# Reading an antibody interface with a bacterial peptidase domain

The target is a bacterial peptidase S24/S26A/S26B/S26C domain-containing protein: MQVPERLAERAQFALRVRGDSMTEDQIEDGDLILIAPQASAANGEIVVALIDNEAATLKRLYHEGATVRLQPAHAALRPLRVPAAAVRLIGVVTAVLRQTRAR

The starting binder is an antibody Fv: VH: EVQLVESGAEVKKPGSSVKVSCKASGDTFSKETTSWVRQAPGQGLEWMGGILPILDTKNYAQKFQGRVTITADESTSTAYMELSSLRSEDTAVYYCARFIEIPSPADLDLQYMVVWGQGTTVTVSS VL: QSALTQPASVSGSLGQSVTISCTGSSSDTFALNLLSWYQQHPGKAPNLMIYDTNRASGVSNRFSGSKSGNTASLTISGLQAEDEADYYCSSLQEGATEVFGGGTKLTVL

The site spans strands carrying hydrophobic F13, L15, V48, L58 and I90 and basic R16, K59 and R88, with R18, Q38 and A56 among its loop residues. Target residues have no prefix; H: and L: mark the binder's heavy and light chains, each numbered sequentially. Every structure and binding outcome here comes from prediction, not measurement.

## H:A106G

Problem: H:A106, in CDR-H3, rests against A55 and hydrogen-bonds to R18 through its backbone. Is the glycine variant predicted to be a stronger binder than the start, or a weaker one?

Solution: A stronger one, and it becomes the parent sequence. Glycine keeps the R18 bond but gives up A55, while H:I54 loses its packing against M1. These contacts do not explain the gain.

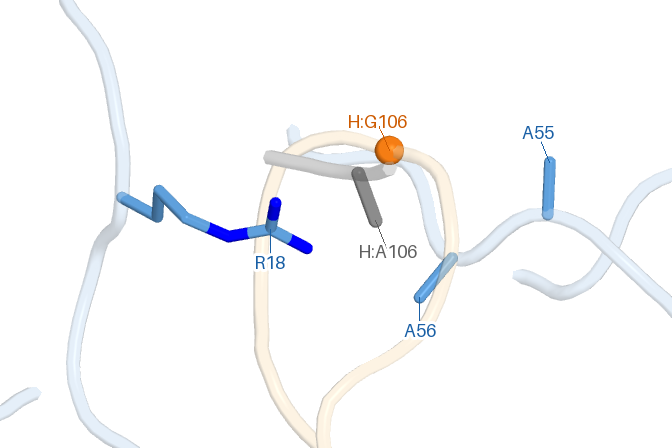
H:A106G, with the old side chain gray, the new residue orange, and target residues R18, A55 and A56 blue. Each close-up shows one of several predicted models, with close polar atoms joined by dashes; some don't hold up in repeat predictions, and the text doesn't count them.

## H:T57L/H:L108V

Problem: H:T57, in CDR-H2, only grazes A8, R10 and Q12; H:L108, in CDR-H3, sits among L15, V17, I33, V48 and A56. Would these mutations make the binder better?

Solution: Probably, yes: predicted binding improves, and both are carried forward. H:L57 reaches F13, H:V108 lies against L15, V48 and L58, and H:D109 gains a backbone pairing with R16. The shorter valine may help the loop settle along that strand, though this variant cannot separate the two mutations.

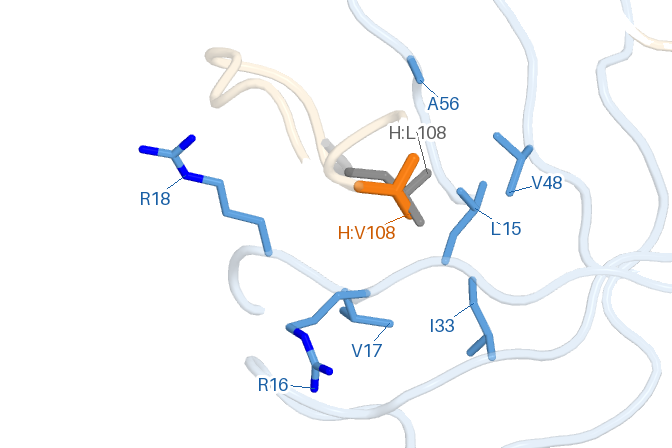
H:L108V among L15, V17, I33, V48 and A56.

## H:K31E/H:D56G/L:T29S

Problem: H:K31 brushes R16 and Q99, H:D56 brushes M1 and Q2, and L:T29 brushes A39 and R88. Does this variant retain less affinity than the parent sequence?

Solution: No, it is predicted to retain about the same, and the parent sequence stays. All three replacements make only glancing contact, which may be why even a charge reversal passes unnoticed.

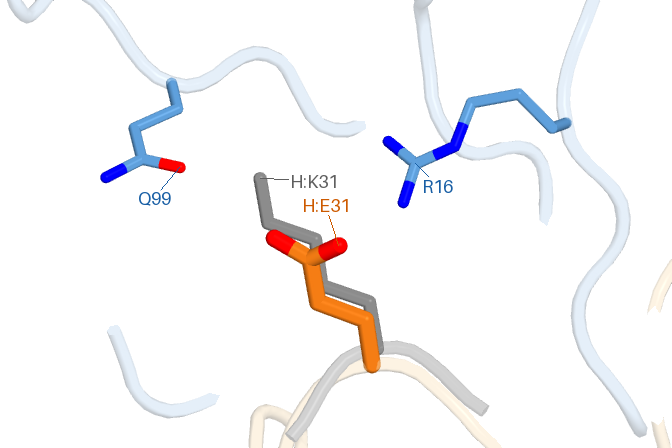
H:K31E near R16 and Q99.

## H:D107S/L:T29V/L:L32E

Problem: H:D107, in CDR-H3, pairs its backbone with R18 and A56, hydrogen-bonds to T57 and the L58 backbone, and forms a salt bridge with K59. L:T29 skims A39 and R88; L:L32 has no steady partner. In your opinion, do these mutations push affinity up or down?

Solution: Far down, by prediction, so they are dropped. The variant cannot be placed reliably on the target, leaving its contacts unknown. Short, neutral serine presumably cannot sustain the aspartate's network, although the light-chain mutations may contribute.

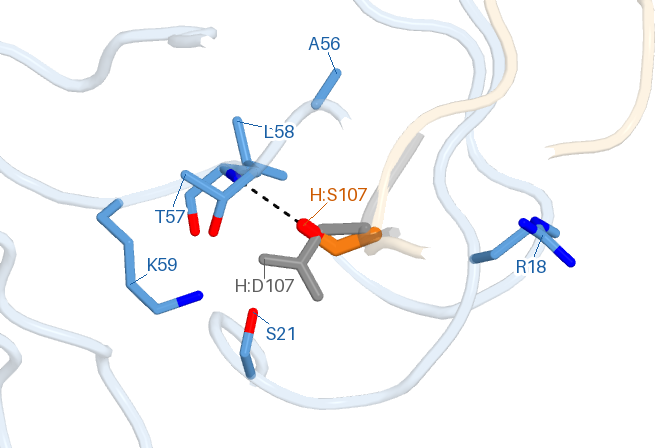
H:D107S with R18, A56, T57, L58 and K59.

## H:D56Y/H:N59Y/L:L32Q

Problem: In CDR-H2, H:D56 grazes M1 and Q2, and H:N59 hydrogen-bonds to the Q12 backbone. L:L32 makes no lasting contact. What is the predicted effect of these mutations on binding?

Solution: Negative, and heavily so; the parent sequence stands. H:Y56 meets Q2, L:Q32 meets R88, and H:Y59 keeps the hydrogen bond while covering Q12 and F13. However, H:L55 loses M1, H:L57 loses F13 and L:F30 loses P37. The bulky rings may unsettle neighbouring loops, but no single mutation can be blamed.

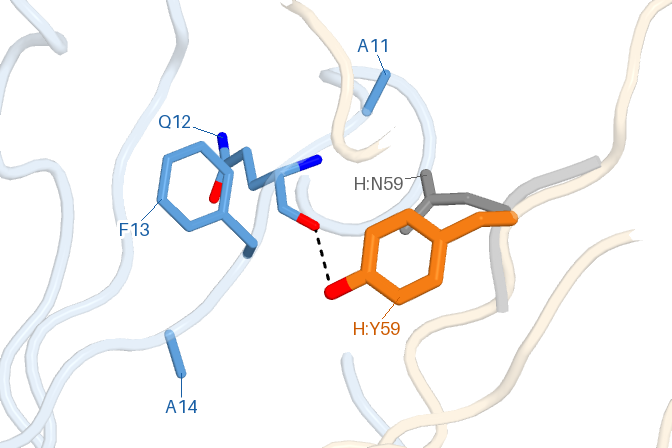
H:N59Y beside A11, Q12, F13 and A14.

## H:L57T/H:E101P

Problem: H:L57 leans on F13, and H:E101, in CDR-H3, lies against R16 in a salt bridge. What happens to binding in this variant?

Solution: It is predicted to stay put, and neither mutation is kept here. Threonine leaves F13 and proline abandons R16, while H:L55 gains L34 and H:Q111 gains L15. Either the new packing compensates or the lost contacts are worth little.

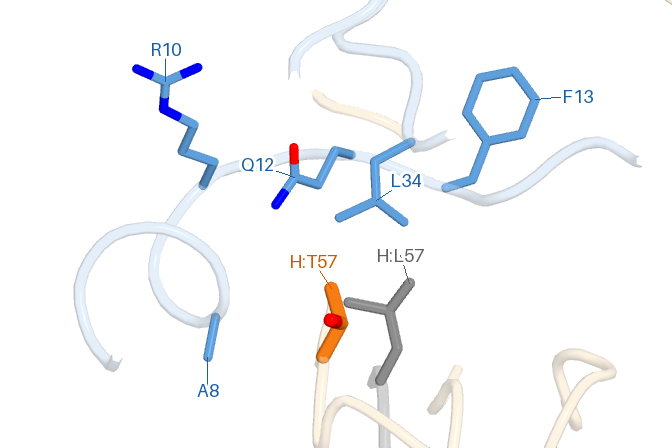
H:L57T near A8, R10, Q12 and F13.

## H:E101D/H:D107M

Problem: H:E101 pairs with R16, while H:D107 bonds to T57, the L58 backbone and K59. Is this variant predicted to bind more strongly than the parent sequence, or more weakly?

Solution: More weakly, so it is set aside. H:D101 preserves its salt bridge. H:M107 keeps the backbone bonds to R18 and A56 and touches T57, but loses the side-chain hydrogen bonds and the K59 bridge. The missing carboxylate is the likelier cause, since methionine cannot replace that polar chemistry.

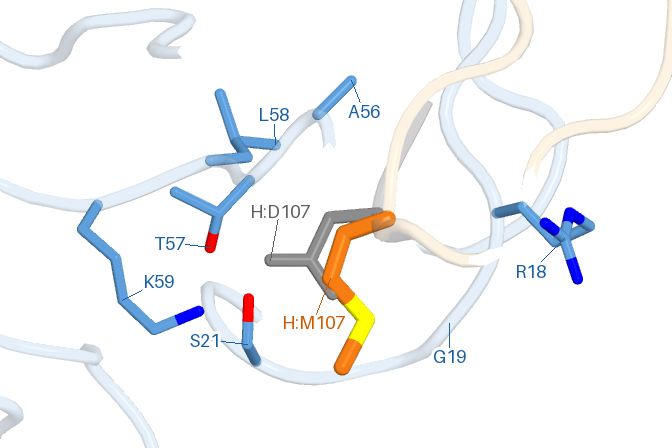
H:D107M with R18, A56, T57, L58 and K59.

## H:L57T

Problem: H:L57 rests on the F13 ring. Would restoring threonine, with no other mutation, make the binder better?

Solution: Probably not; predicted binding looks unchanged, and leucine stays. Threonine merely skims L7, A8, R10 and Q12, so reaching F13 from here seems dispensable. This points to H:L108V as the useful half of the earlier pair.

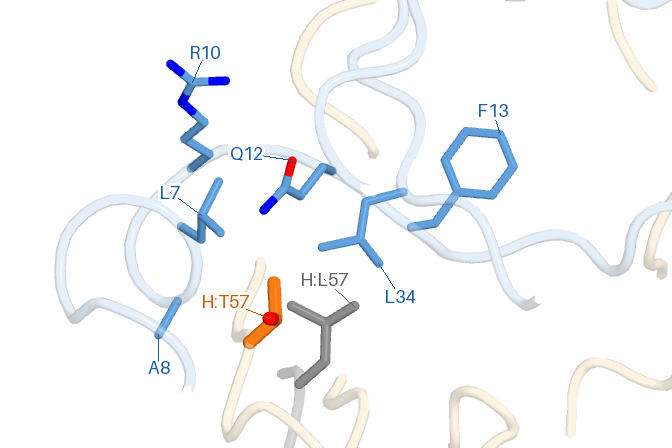
H:L57T near L7, A8, R10, Q12 and F13.

## H:L57D/H:S104T/L:E94A

Problem: H:L57 contacts F13, and the H:S104 backbone bonds to R18. L:E94, in CDR-L3, lies along Q38 and hydrogen-bonds to the A39 backbone. Does this variant retain less affinity than the parent sequence?

Solution: Yes, it is predicted to retain less, and is discarded. H:T104 keeps the R18 bond, but H:D57 only brushes Q12 and L:A94 loses both partners. Removing the glutamate's hold, or placing a charge near F13, could account for the drop.

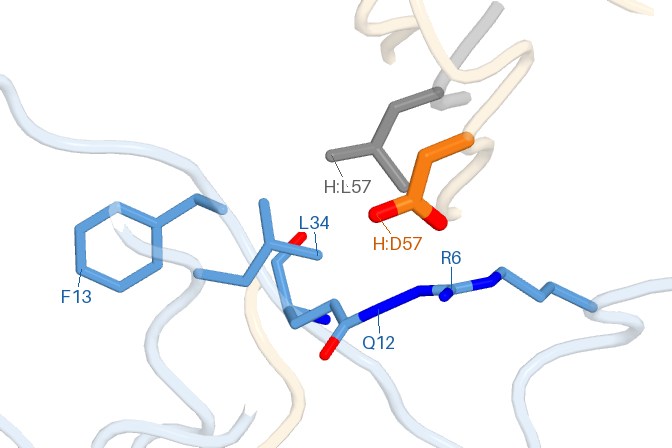
H:L57D near R6, Q12, F13 and L34.

## H:L55V/H:V108W/L:F30Y

Problem: H:L55, in CDR-H2, touches M1, V3, L32 and L97; H:V108 touches L15, V48 and L58; L:F30, in CDR-L1, covers P37, Q38, A39 and I90. Would you say these mutations push affinity up or down?

Solution: Down, in the prediction, and none is retained. H:V55 holds only V3 and L97, L:Y30 adds hydrogen bonds to the target backbone, and H:W108 stretches to L50 and I90. Meanwhile H:P105 loses A55 and H:L110 loses L15. Tryptophan may crowd its own loop, though either other mutation could also cost something.

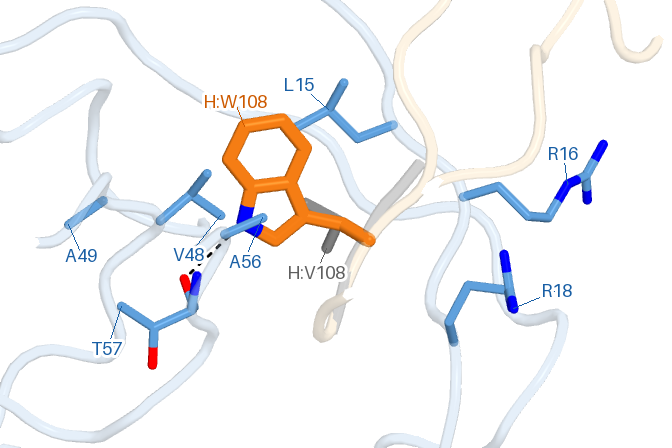
H:V108W among L15, V48, A56 and T57.

## H:L55T/H:L57N/H:L110W

Problem: H:L55 contacts M1, V3, L32 and L97, H:L57 contacts F13, and H:L110, in CDR-H3, sits on L15 and A56. What is the predicted effect on binding?

Solution: Neutral, so the parent sequence remains. The two polar replacements barely reach the target, while H:W110 keeps L15 and A56 and adds V48 and I90. There appears to be room for a large ring here, whose packing might offset the CDR-H2 losses.

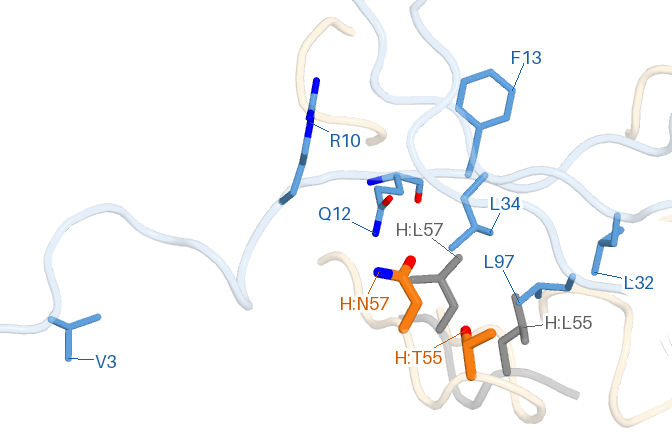
H:L55T/H:L57N with V3, Q12, F13, L32 and L97.

## H:K31G/H:L55F/H:D56N

Problem: H:K31 skims R16 and Q99, H:D56 skims M1 and Q2, and H:L55 nestles among M1, V3, L32 and L97. What happens to binding in this variant?

Solution: It is expected to hold steady, and the parent sequence is unchanged. H:G31 and H:N56 have no stable contacts, while H:F55 covers M1, V3, L34 and L97. This hydrophobic patch seems undemanding about shape.

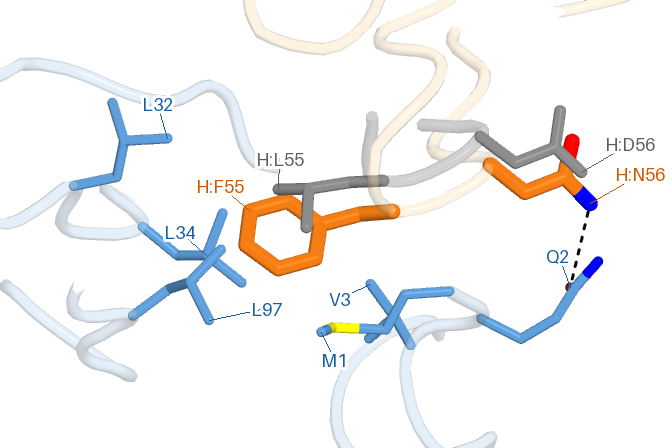
H:L55F/H:D56N with M1, Q2, V3, L34 and L97.

## H:I54L/H:S104T

Problem: H:I54, in CDR-H2, bonds to M1, and H:S104, in CDR-H3, to R18, both through their backbones. Which better describes this variant, a stronger binder or a weaker one?

Solution: Neither; it is predicted to bind equivalently and is not adopted. H:L54 trades its bond for packing against M1, and H:T104 still bonds to R18. Both mutations are conservative, and a backbone bond can survive a side-chain swap.

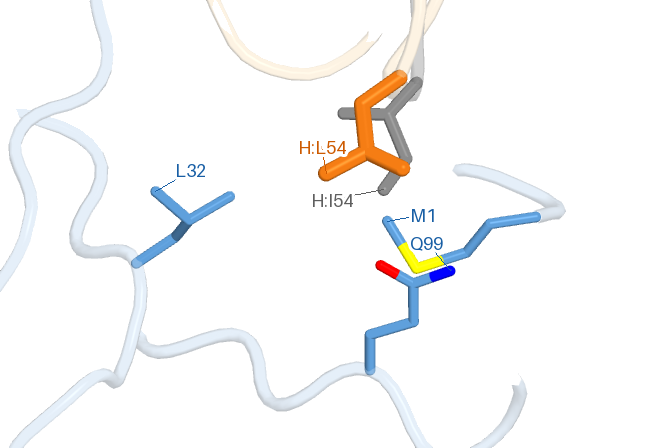
H:I54L near M1, L32 and Q99.

## H:E101P/H:Q111T/L:E98W

Problem: In CDR-H3, H:E101 forms a salt bridge with R16, and H:Q111 lightly touches A14 and L15. L:E98, in CDR-L3, has no steady target partner. Would these mutations make the binder better?

Solution: Probably, yes: predicted binding rises, and this becomes the parent sequence. H:T111 settles against F13 and L15, H:P101 only grazes R16, and L:W98 makes no lasting contact. H:I54 also gains L97, and H:L55 gains L34. Compact threonine, with its methyl group, may suit this hydrophobic strand better than glutamine, but its contribution is not isolated.

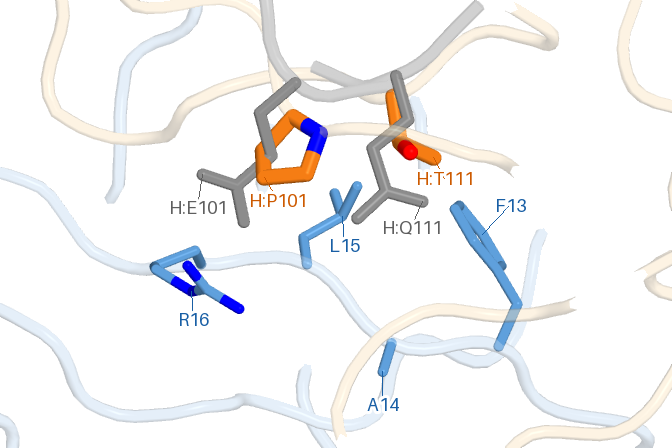
H:Q111T/H:E101P along F13, A14, L15 and R16.

## H:G106S/L:T29S/L:N33I

Problem: H:G106 skims R18, A55 and A56, and L:T29 skims A39 and R88. L:N33, in CDR-L1, bonds to the L89 backbone and rests on I90. Does this variant retain less affinity than the new parent sequence?

Solution: No, computed binding is about the same, and the mutations are left behind. L:I33 loses the hydrogen bond but lies against R88 and I90, the L:S29 backbone bonds to R88, and H:S106 meets A56. Gains and losses plausibly cancel.

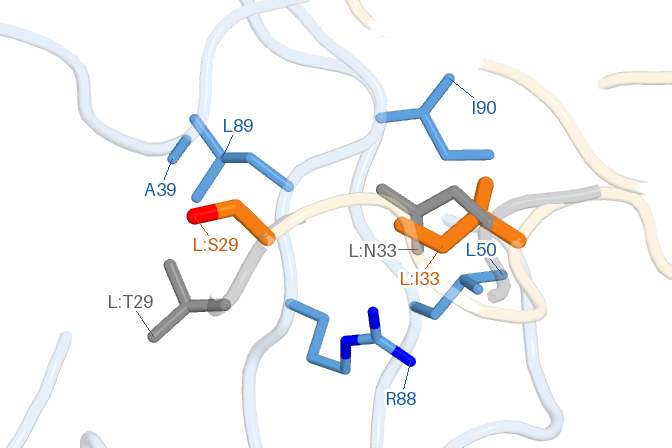
L:N33I/L:T29S near A39, R88, L89 and I90.

## H:G106A/H:D107N/H:D109Y

Problem: H:G106 brushes R18, A55 and A56. H:D107 has its hydrogen-bond network and K59 salt bridge, while H:D109 bridges to R18 and pairs with the R16 backbone. Do you think these mutations push affinity up or down?

Solution: Down, as modelled, so the parent sequence holds. H:A106 meets A55 and A56, H:N107 bonds to S21 and the R18 and L58 backbones, and H:Y109 lies across R16, V17 and R18. Both salt bridges vanish, and H:V108 loses V48 and L58. Neutralizing two acids that face basic residues is a likely cause, though alanine may contribute.

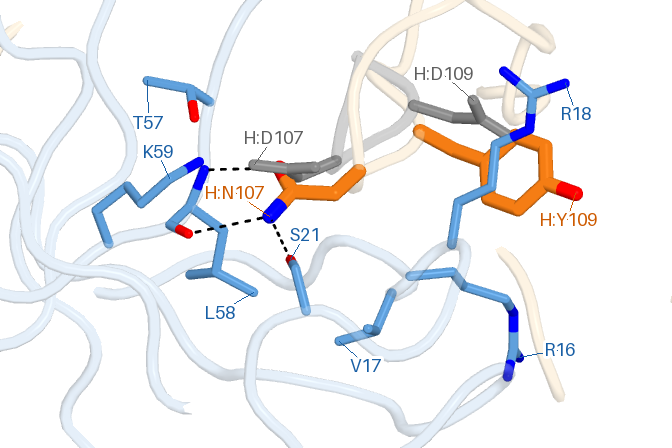
H:D107N/H:D109Y with R16, R18, S21, L58 and K59.

## What this target wants from a binder

The best design carries H:T57L/H:E101P/H:A106G/H:L108V/H:Q111T/L:E98W and is predicted to bind far better than the start: VH: EVQLVESGAEVKKPGSSVKVSCKASGDTFSKETTSWVRQAPGQGLEWMGGILPILDLKNYAQKFQGRVTITADESTSTAYMELSSLRSEDTAVYYCARFIPIPSPGDVDLTYMVVWGQGTTVTVSS VL: QSALTQPASVSGSLGQSVTISCTGSSSDTFALNLLSWYQQHPGKAPNLMIYDTNRASGVSNRFSGSKSGNTASLTISGLQAEDEADYYCSSLQEGATWVFGGGTKLTVL

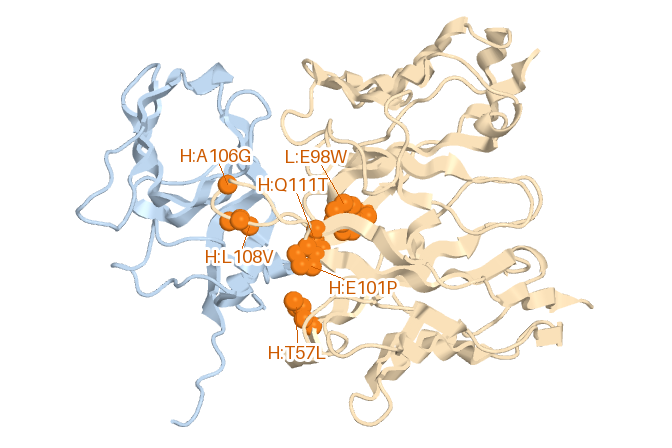
The final complex, with the target pale blue, the binder pale orange, and side chains that differ from the start as orange spheres.

The predictions favor a CDR-H3 that alternates acidic and hydrophobic side chains. H:D107 faces K59 and H:D109 faces R18, while compact H:V108 and the more accommodating H:L110 cover L15 and its neighbours. Glycine is preferred to alanine at H:106, and the best combination sets H:T111 against F13 and L15.

Around this core, the favored design keeps H:N59 bonded to Q12, aromatic L:F30 over P37 and I90, and L:E94 against Q38 and A39. Positions H:31, H:54 and H:104 appear tolerant, and the salt bridge from H:101 seems optional.

Above all, the predictions argue against replacing H:D107, since every variant that does so fares worse. They also caution against tryptophan at H:108, paired tyrosines at H:56 and H:59, and removing the acid at H:109 or L:94, although each warning rests on several mutations made together.